The binder covers a helical surface of the flagellar protein FliJ, where a tryptophan and several leucines lie among positively charged arginines. It is an 80-residue minibinder that meets this surface with its first and fourth helices.

Target sequence: MSVLSPWLATLQHVREYRRDAALRSLAQSIQAATKIRDTADEVATTLSGLGKAQKASDHVRRLDTERLRQVCLERDRLQSILTDLRRQLIAAEKLVRQTQETAAAKHVEAEVLRRLQDRLDSTIRQAQRRQEEQTPAETFASLCNGRHPG

Starting binder: PPSEDEEADRLERYLERQALRAAALLFRNAMAERTGDPRFLRMTDEQALEYAVRRYGRGPPQSFDDMLAIFINGIEAAMA

The two are predicted to dock like this:
């Protein structure tokens, strides 16, 4: 069956390969966005923990200026990191949307070729059914006439 | 010298043209069978596309995939 259209099978392979590559890119973009989101959640949790540690240090009123300075620097550093991660997440979510649109487009391109393949196969099967329905009559006529196909 | 990517693009364009030729043939056959008019069988690929665009399209096709979809939609409509 596929012998009649080896070029179509080749084109279908190319389009399916591109669809599959687009799906892998989509999966990678989702994974990247998830990793950024999880890291941002971890940083946010650490910031919350620094807040709780600061409340606990109110019990120890003898914190020196150096320790207070170090806590403030760590809080500022983590807040800067969190702000940057949230910016990265916005960009990663945009990439997810772009890769999703690309994957959908590649799926449509492969599907159109699959529909063409289905029409060709249906036409071939229909022609074969008509030929099989005629074969006994053709065989009988050939025997009666003494003619054989060359 | 052309890169491997350029050669792959040329192959794909060639294969797309073959796919359109096959779709045009199927379309001409489907229309001739549906209407009983053998003039469809004498159409060129370009004439078949122009007819399919007028009958089943929504304006000029923008890409290979548009042209192929128009033919397939017409084939399926003629076979319904």
């Amino acid at each position: 069956m596929s012998v009649l259209s080896p070029w179509l099978a080749t084109l279908q392979h190319v389009r399916e390969y591109r669809r599959d590559a687009a799906l892998r890119s989509l999966a990678q973009s989702i994974q990247a966005a998830t990793k950024i989101r999880d890291t941002a959640d971890e940083v946010a949790t650490t910031l919350s923990g620094l807040g709780k540690a600061q409340k606990a240090s109110d019990h120890v009123r003898r914190l020196d200026t150096e320790r207070l300075r170090q806590v403030c620097l760590e809080r500022d550093r983590l807040q800067s990191i969190l702000t940057d991660l949230r910016r990265q997440l916005i960009a990663a979510e945009k990439l997810v949307r772009q890769t999703q649109e690309t994957a959908a487009a590649k799926h449509v391109e492969a599907e159109v070729l699959r529909r063409l393949q289905d029409r060709l196969d249906s036409t071939i099967r229909q022609a074969q059914r008509r030929q099989e329905e005629q074969t006994p009559a053709e065989t009988f006529a050939s025997l009666c006439n003494g003619r054989h196909p060359g | 010298p052309p890169s491997e990517d350029e050669e792959a693009d040329r192959l794909e364009r060639y294969l797309e043209r073959q796919a359109l030729r096959a779709a045009a043939l199927l379309f001409r056959n489907a229309m001739a069978e549906r209407t009983g008019d053998p003039r469809f069988l004498r159409m060129t690929d370009e004439q078949a596309l122009e007819y399919a665009v007028r009958r089943y399209g929504r304006g000029p096709p923008q890409s290979f995939d548009d042209m192929l979809a128009i033919f397939i939609n017409g084939i399926e409509a003629a076979m319904a």

All structures and binding changes described here are computational predictions, not experimental observations. Each variant is built on and compared with the template, the best design so far. Swaps always refer to the binder, and residues of FliJ are marked as the target's.

Q18->F replaces a helix 1 glutamine that rests against target W7. Computed binding is essentially unchanged, and the starting design remains the template. Phenylalanine keeps the contact and binder M79 settles against target R119, but pairing two aromatic rings brings no evident benefit.

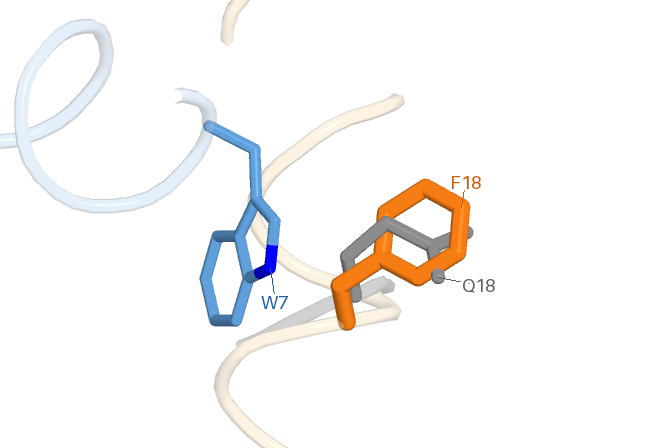
Q18->F beside target W7, with the old side chain in gray, the new one in orange and the target in blue. Here and below, any dashes link polar atoms that lie close in one sampled model; the description keeps to bonds found in a majority of the models.

In N73->M/M79->Q, on helix 4, the original asparagine hydrogen-bonds to target R115 and the methionine grazes target R119. The variant ranks about level with the template. M73 only brushes target R115, while Q79 hydrogen-bonds to target R119, so one polar contact may simply replace another.

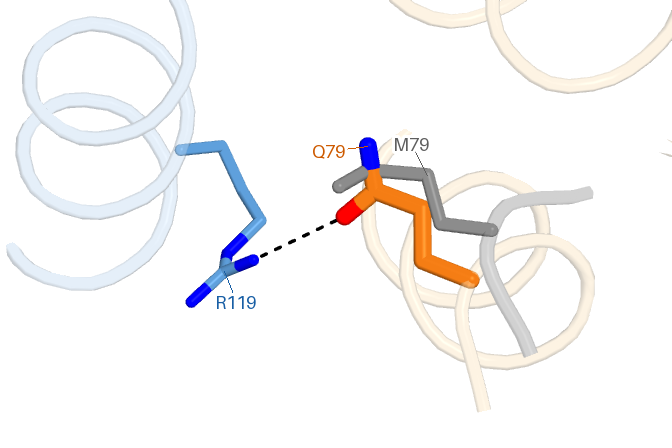
M79->Q with target R119.

E12->D/D65->N alters two acids. Binder E12 forms salt bridges with target R15 and R18, while D65 pairs with target R15 and lies against the like-charged target E109. Computed binding holds steady. The shorter D12 keeps both bridges, and N65 loses an attraction and a repulsion, which may cancel.

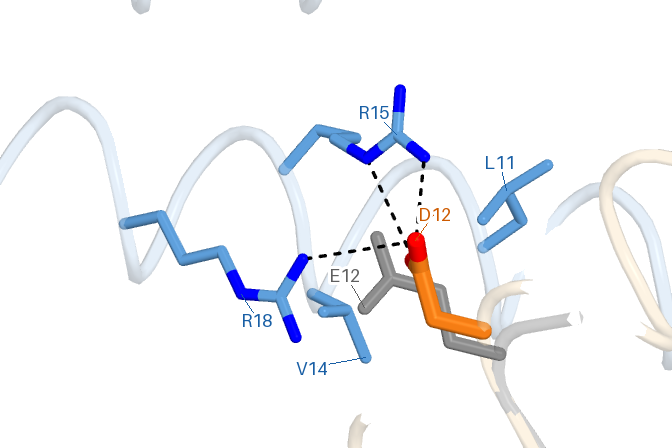
E12->D among target L11, V14, R15 and R18.

E12->W/L15->M changes the same bridging glutamate along with a leucine that lies on target W7, T10 and L11. This variant underperforms badly in silico. The binder cannot be placed reliably, so there are no new contacts to interpret. Trading an acid for a bulky ring beside two arginines is a plausible cause, although this pair cannot separate the two swaps.

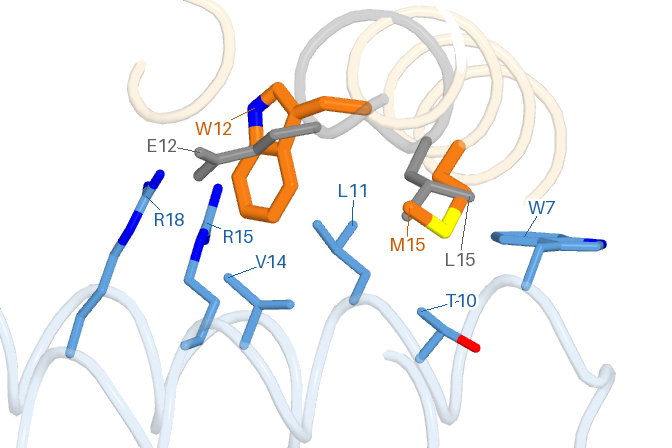
E12->W/L15->M with target W7, T10, L11, V14, R15 and R18.

Q18->K returns to the glutamine beside target W7. Computed binding goes up, and the variant becomes the template. Lysine rests on the same tryptophan, so the contacts alone do not explain the gain. Its long, positively charged side chain may interact favorably with the electron-rich ring.

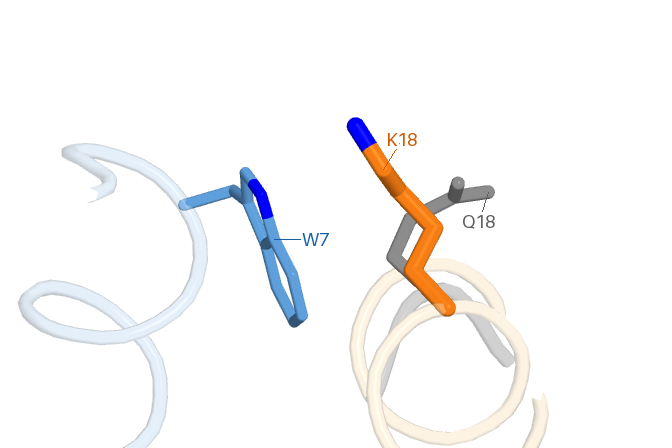
Q18->K next to target W7.

E50->D shortens a helix 3 acid that has no lasting contact with the target. The ranking scarcely moves. Aspartate keeps the charge and likewise stays out of the interface.

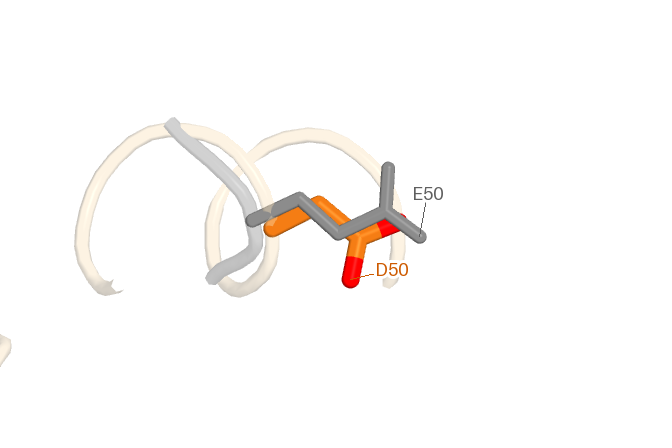
E50->D, with no target residue near enough to draw.

L26->I/M79->D involves a helix 1 leucine touching target R119, L120 and T123, and a methionine that in this template leans on target R119. The pair performs much like the template in silico. I26 loses target T123, while D79 forms a salt bridge with target R119, possibly an even exchange.

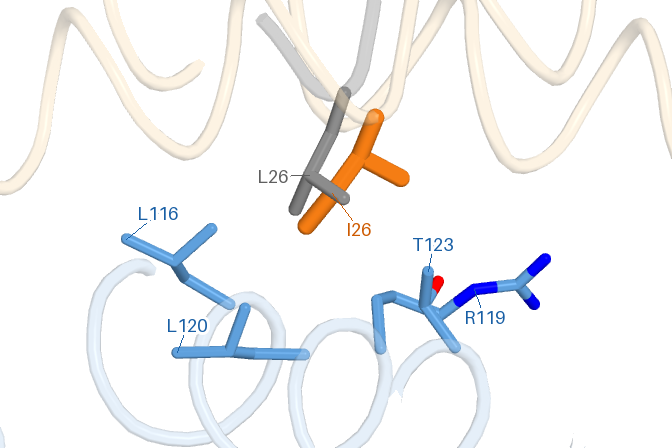
L26->I with target L116, R119, L120 and T123.

S63->T adds a methyl group to a loop serine with no persistent target partner. Computed binding stays about where it was, presumably because threonine finds no partner either.

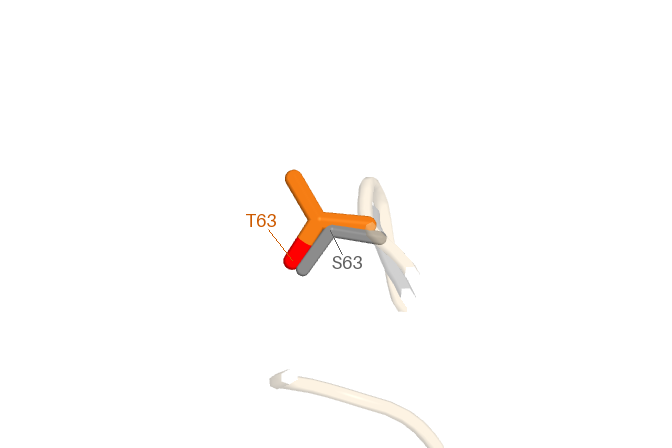
S63->T, with no target residue within drawing range.

A69->V enlarges a helix 4 alanine that only just reaches target V112. The variant ranks alongside the template. Valine makes fuller contact with that residue, but the added hydrophobic surface seems too small to matter.

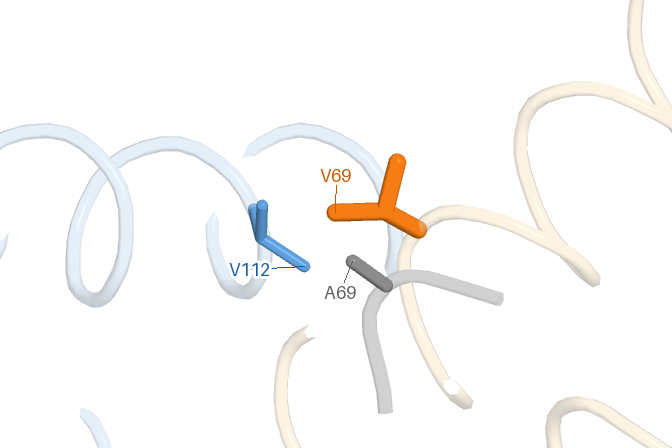
A69->V opposite target V112.

M79->R replaces the methionine lying against target R119. There is no appreciable change in computed binding. Two positive charges now sit close together, and their tolerance suggests that this position near the binder's end contributes little in this pose.

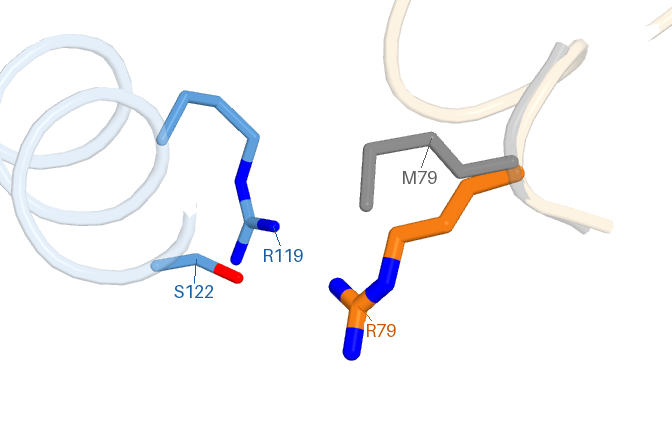
M79->R with target R119 and S122.

F64->E puts an acid in place of a helix 4 phenylalanine that rests on target R15. The result is a near tie in silico. Glutamate makes no stable contact, even with that arginine, which suggests that the ring's contact is dispensable here.

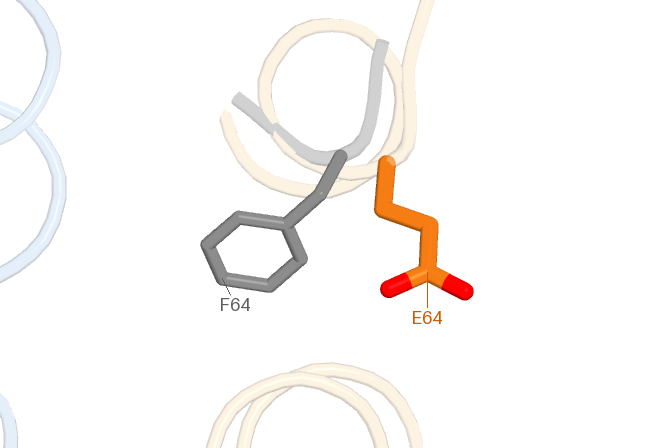
F64->E, with the old binder laid onto the new pose and no target residue close enough to show.

A22->V extends a helix 1 alanine that skims target W7. The ranking is much the same. Valine reaches both target W7 and L120, so additional hydrophobic contact does not by itself raise predicted binding.

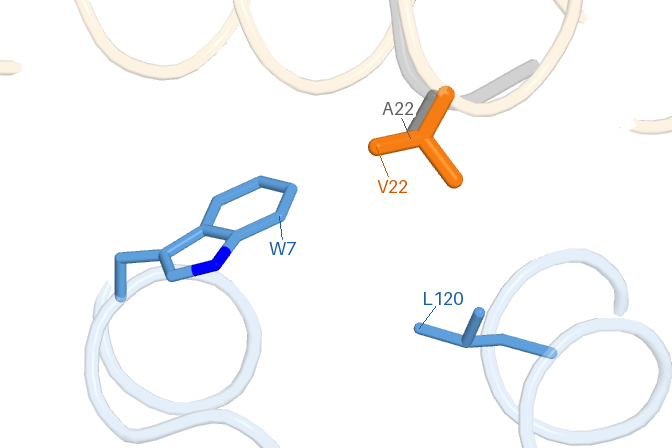
A22->V with target W7 and L120.

L15->M, now on its own, replaces the leucine on target W7, T10 and L11. Computed binding is maintained. Methionine, similarly hydrophobic, covers the same residues. This points to E12->W, alone or in combination, as the source of the earlier large drop.

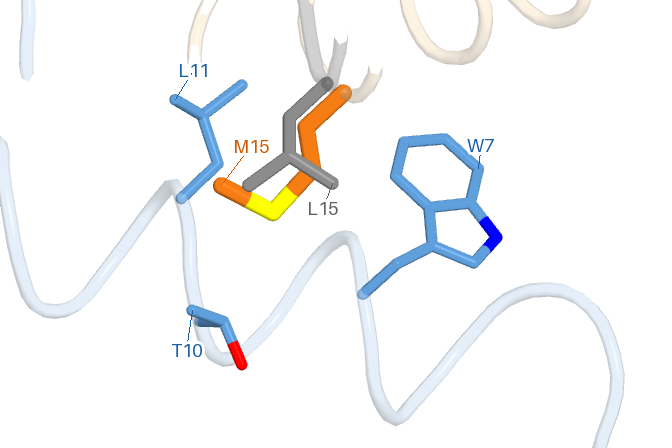
L15->M against target W7, T10 and L11.

A69->L/E76->D changes the alanine at the fringe of target V112 and a helix 4 glutamate that forms a salt bridge with target R115. The variant roughly matches the template. Leucine sits against target V112, and aspartate bridges to both target R115 and R119. Why these added contacts bring no gain is unclear.

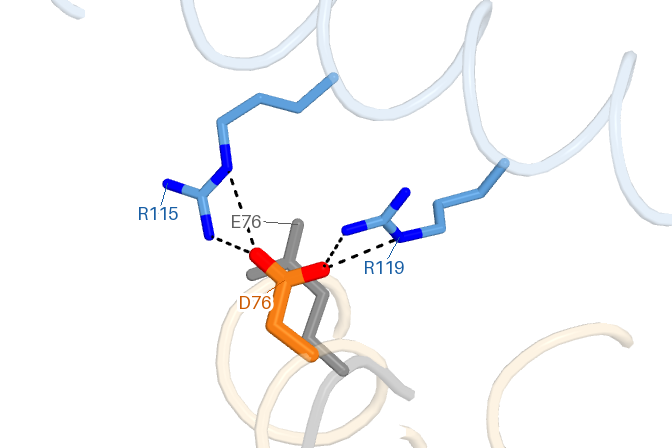
E76->D with target R115 and R119.

I75->Y exchanges a helix 4 isoleucine that contacts target R119. Computed binding is again about level, leaving Q18->K as the only swap carried so far. Tyrosine retains the contact and adds a hydrogen bond to target T123, which may do little more than replace bonds to water.

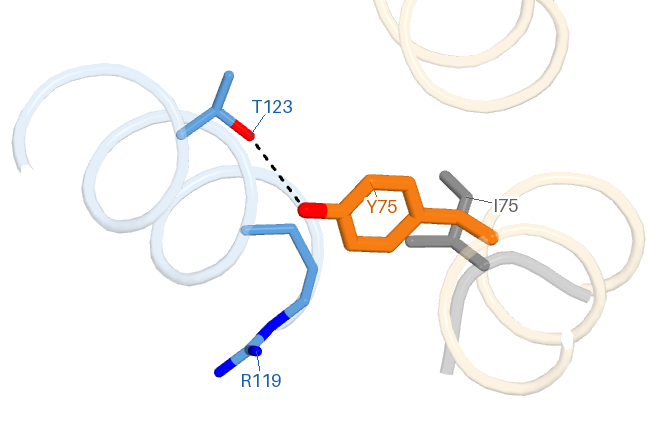
I75->Y with target R119 and T123.

A19->V/Q47->E alters a helix 1 alanine touching target W7 and a helix 3 glutamine with no regular target contact. Computed binding rises sharply, and both swaps enter the template. V19 touches target W7, L8 and L11, while E47 remains outside the interface. The pose also shifts: binder D5 forms a salt bridge with target R18, and binder A8 and D9 close against that arginine. Meanwhile, binder L26 leaves target L120, and binder D65 moves away from the like-charged target E109. A better fit of valine in the hydrophobic patch could explain the gain, but neither swap is tested alone, so the credit belongs to the pair.

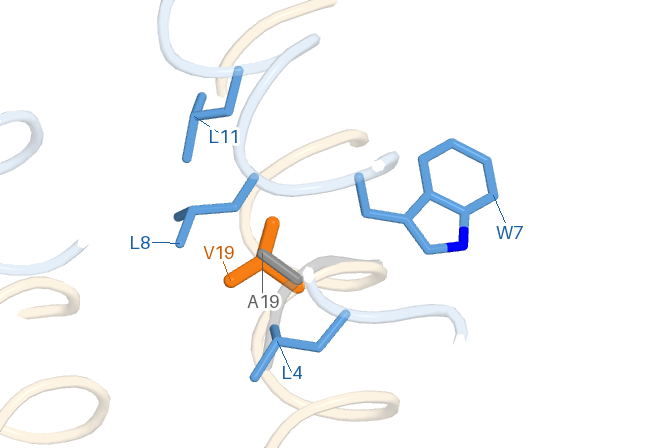
A19->V with target L4, W7, L8 and L11, the old binder laid onto the new pose.

V19->W places a much larger side chain where valine meets target W7, L8 and L11. The variant ranks lower, and valine stays. Tryptophan keeps those partners and adds target L4 and L120, and binder L26, I72 and I75 also reach target L120. However, binder L15, A22 and A23 lose target V14, V3 and L4, respectively. The bulky ring probably makes its own contacts at the expense of the seating of helix 1.

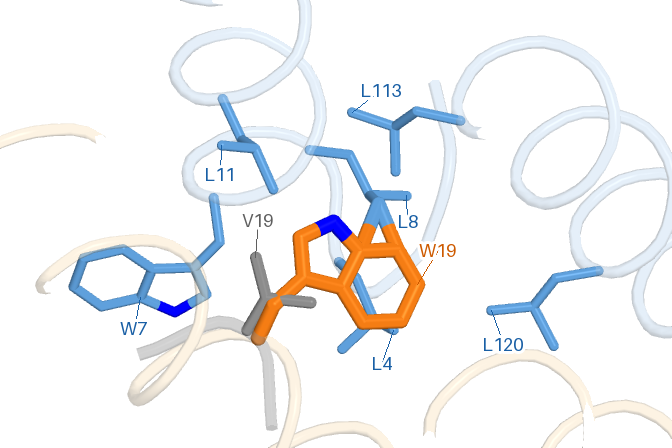
V19->W among target L4, W7, L8, L11, L113 and L120.

I72->V trims a helix 4 isoleucine lying on target L116 and R119. Performance in silico is similar, and the swap is not kept. Valine holds both contacts and binder I75 gains target L120, so the smaller hydrophobic side chain appears sufficient.

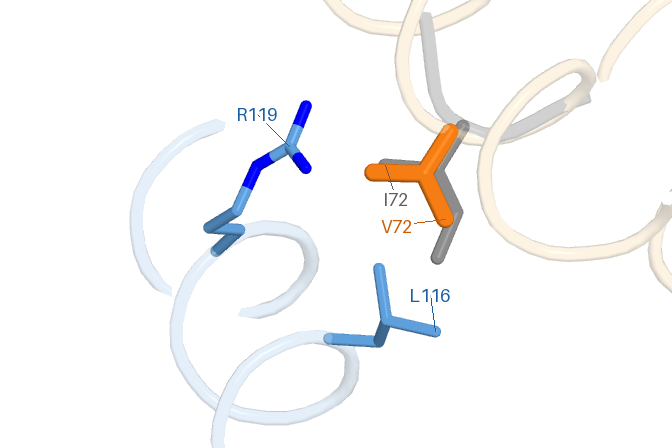
I72->V with target L116 and R119.

A8->N/L68->T replaces a helix 1 alanine against target R18 and a helix 4 leucine against target L116. Computed binding falls steeply, and the template stands. N8 makes a backbone-mediated hydrogen bond with target R18, T68 touches target V112 instead of L116, and binder E76 gains packing against target R119. Binder D5 loses its salt bridge to target R18, binder D9 loses its packing there, and binder L11 parts from target V14. Asparagine may unsettle the start of helix 1, and the smaller, polar threonine may weaken the hydrophobic contact of helix 4. Either or both could be responsible.

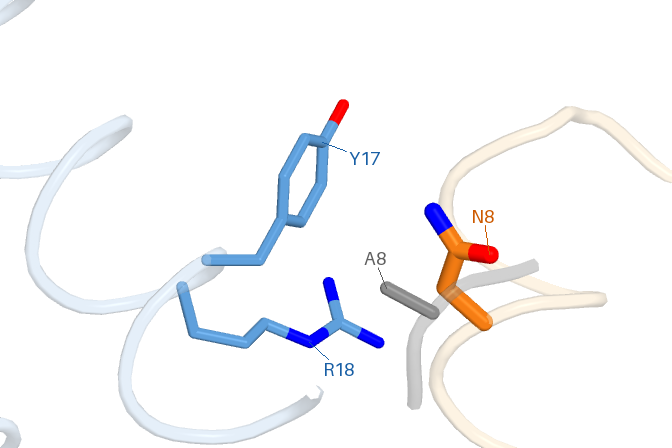
A8->N with target Y17 and R18.

The best design overall carries Q18->K/A19->V/Q47->E. It ranks far higher than the starting binder, and its interface is predicted with confidence.

Final binder: PPSEDEEADRLERYLERKVLRAAALLFRNAMAERTGDPRFLRMTDEEALEYAVRRYGRGPPQSFDDMLAIFINGIEAAMA

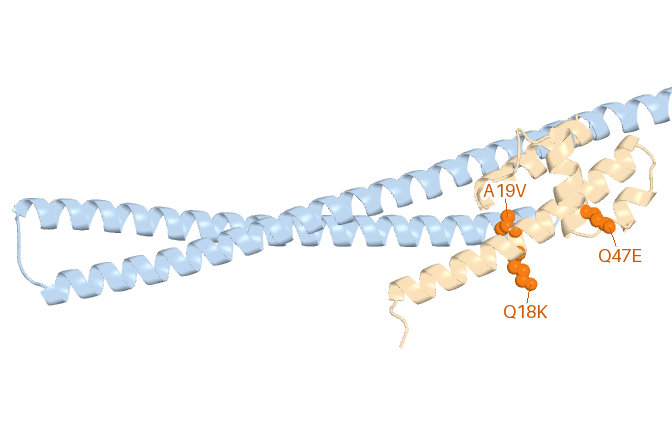
The whole final complex, with the target in pale blue, the binder in pale orange and the side chains that differ from the start as orange spheres.

The predictions favor a binder whose first helix lays a hydrophobic face over target W7, L8, L11 and V14. Binder position 15 accepts leucine or methionine. Position 19 does best with valine, as tested alongside E47, and at position 18 lysine outranks glutamine beside target W7, whereas phenylalanine does not. Next to this face, acids at binder positions 5, 9, 12, 16 and 65 pair with target R15 and R18 in the final model, although the charge at 65 seems dispensable in the starting pose. Helix 4 covers target L116 with hydrophobic residues at 68 and 72, the latter either isoleucine or valine, and meets target R119 with binder N73 and E76.

The predictions disfavor tryptophan at position 19, probably tryptophan in place of the acid at 12, and the combination of asparagine at 8 with threonine at 68. Extra contacts from positions 22, 69, 75, 76 and 79 bring no clear benefit in the templates tested. A closely seated first helix, with acids facing the target's arginines, appears to matter more to computed binding than adding contacts around it.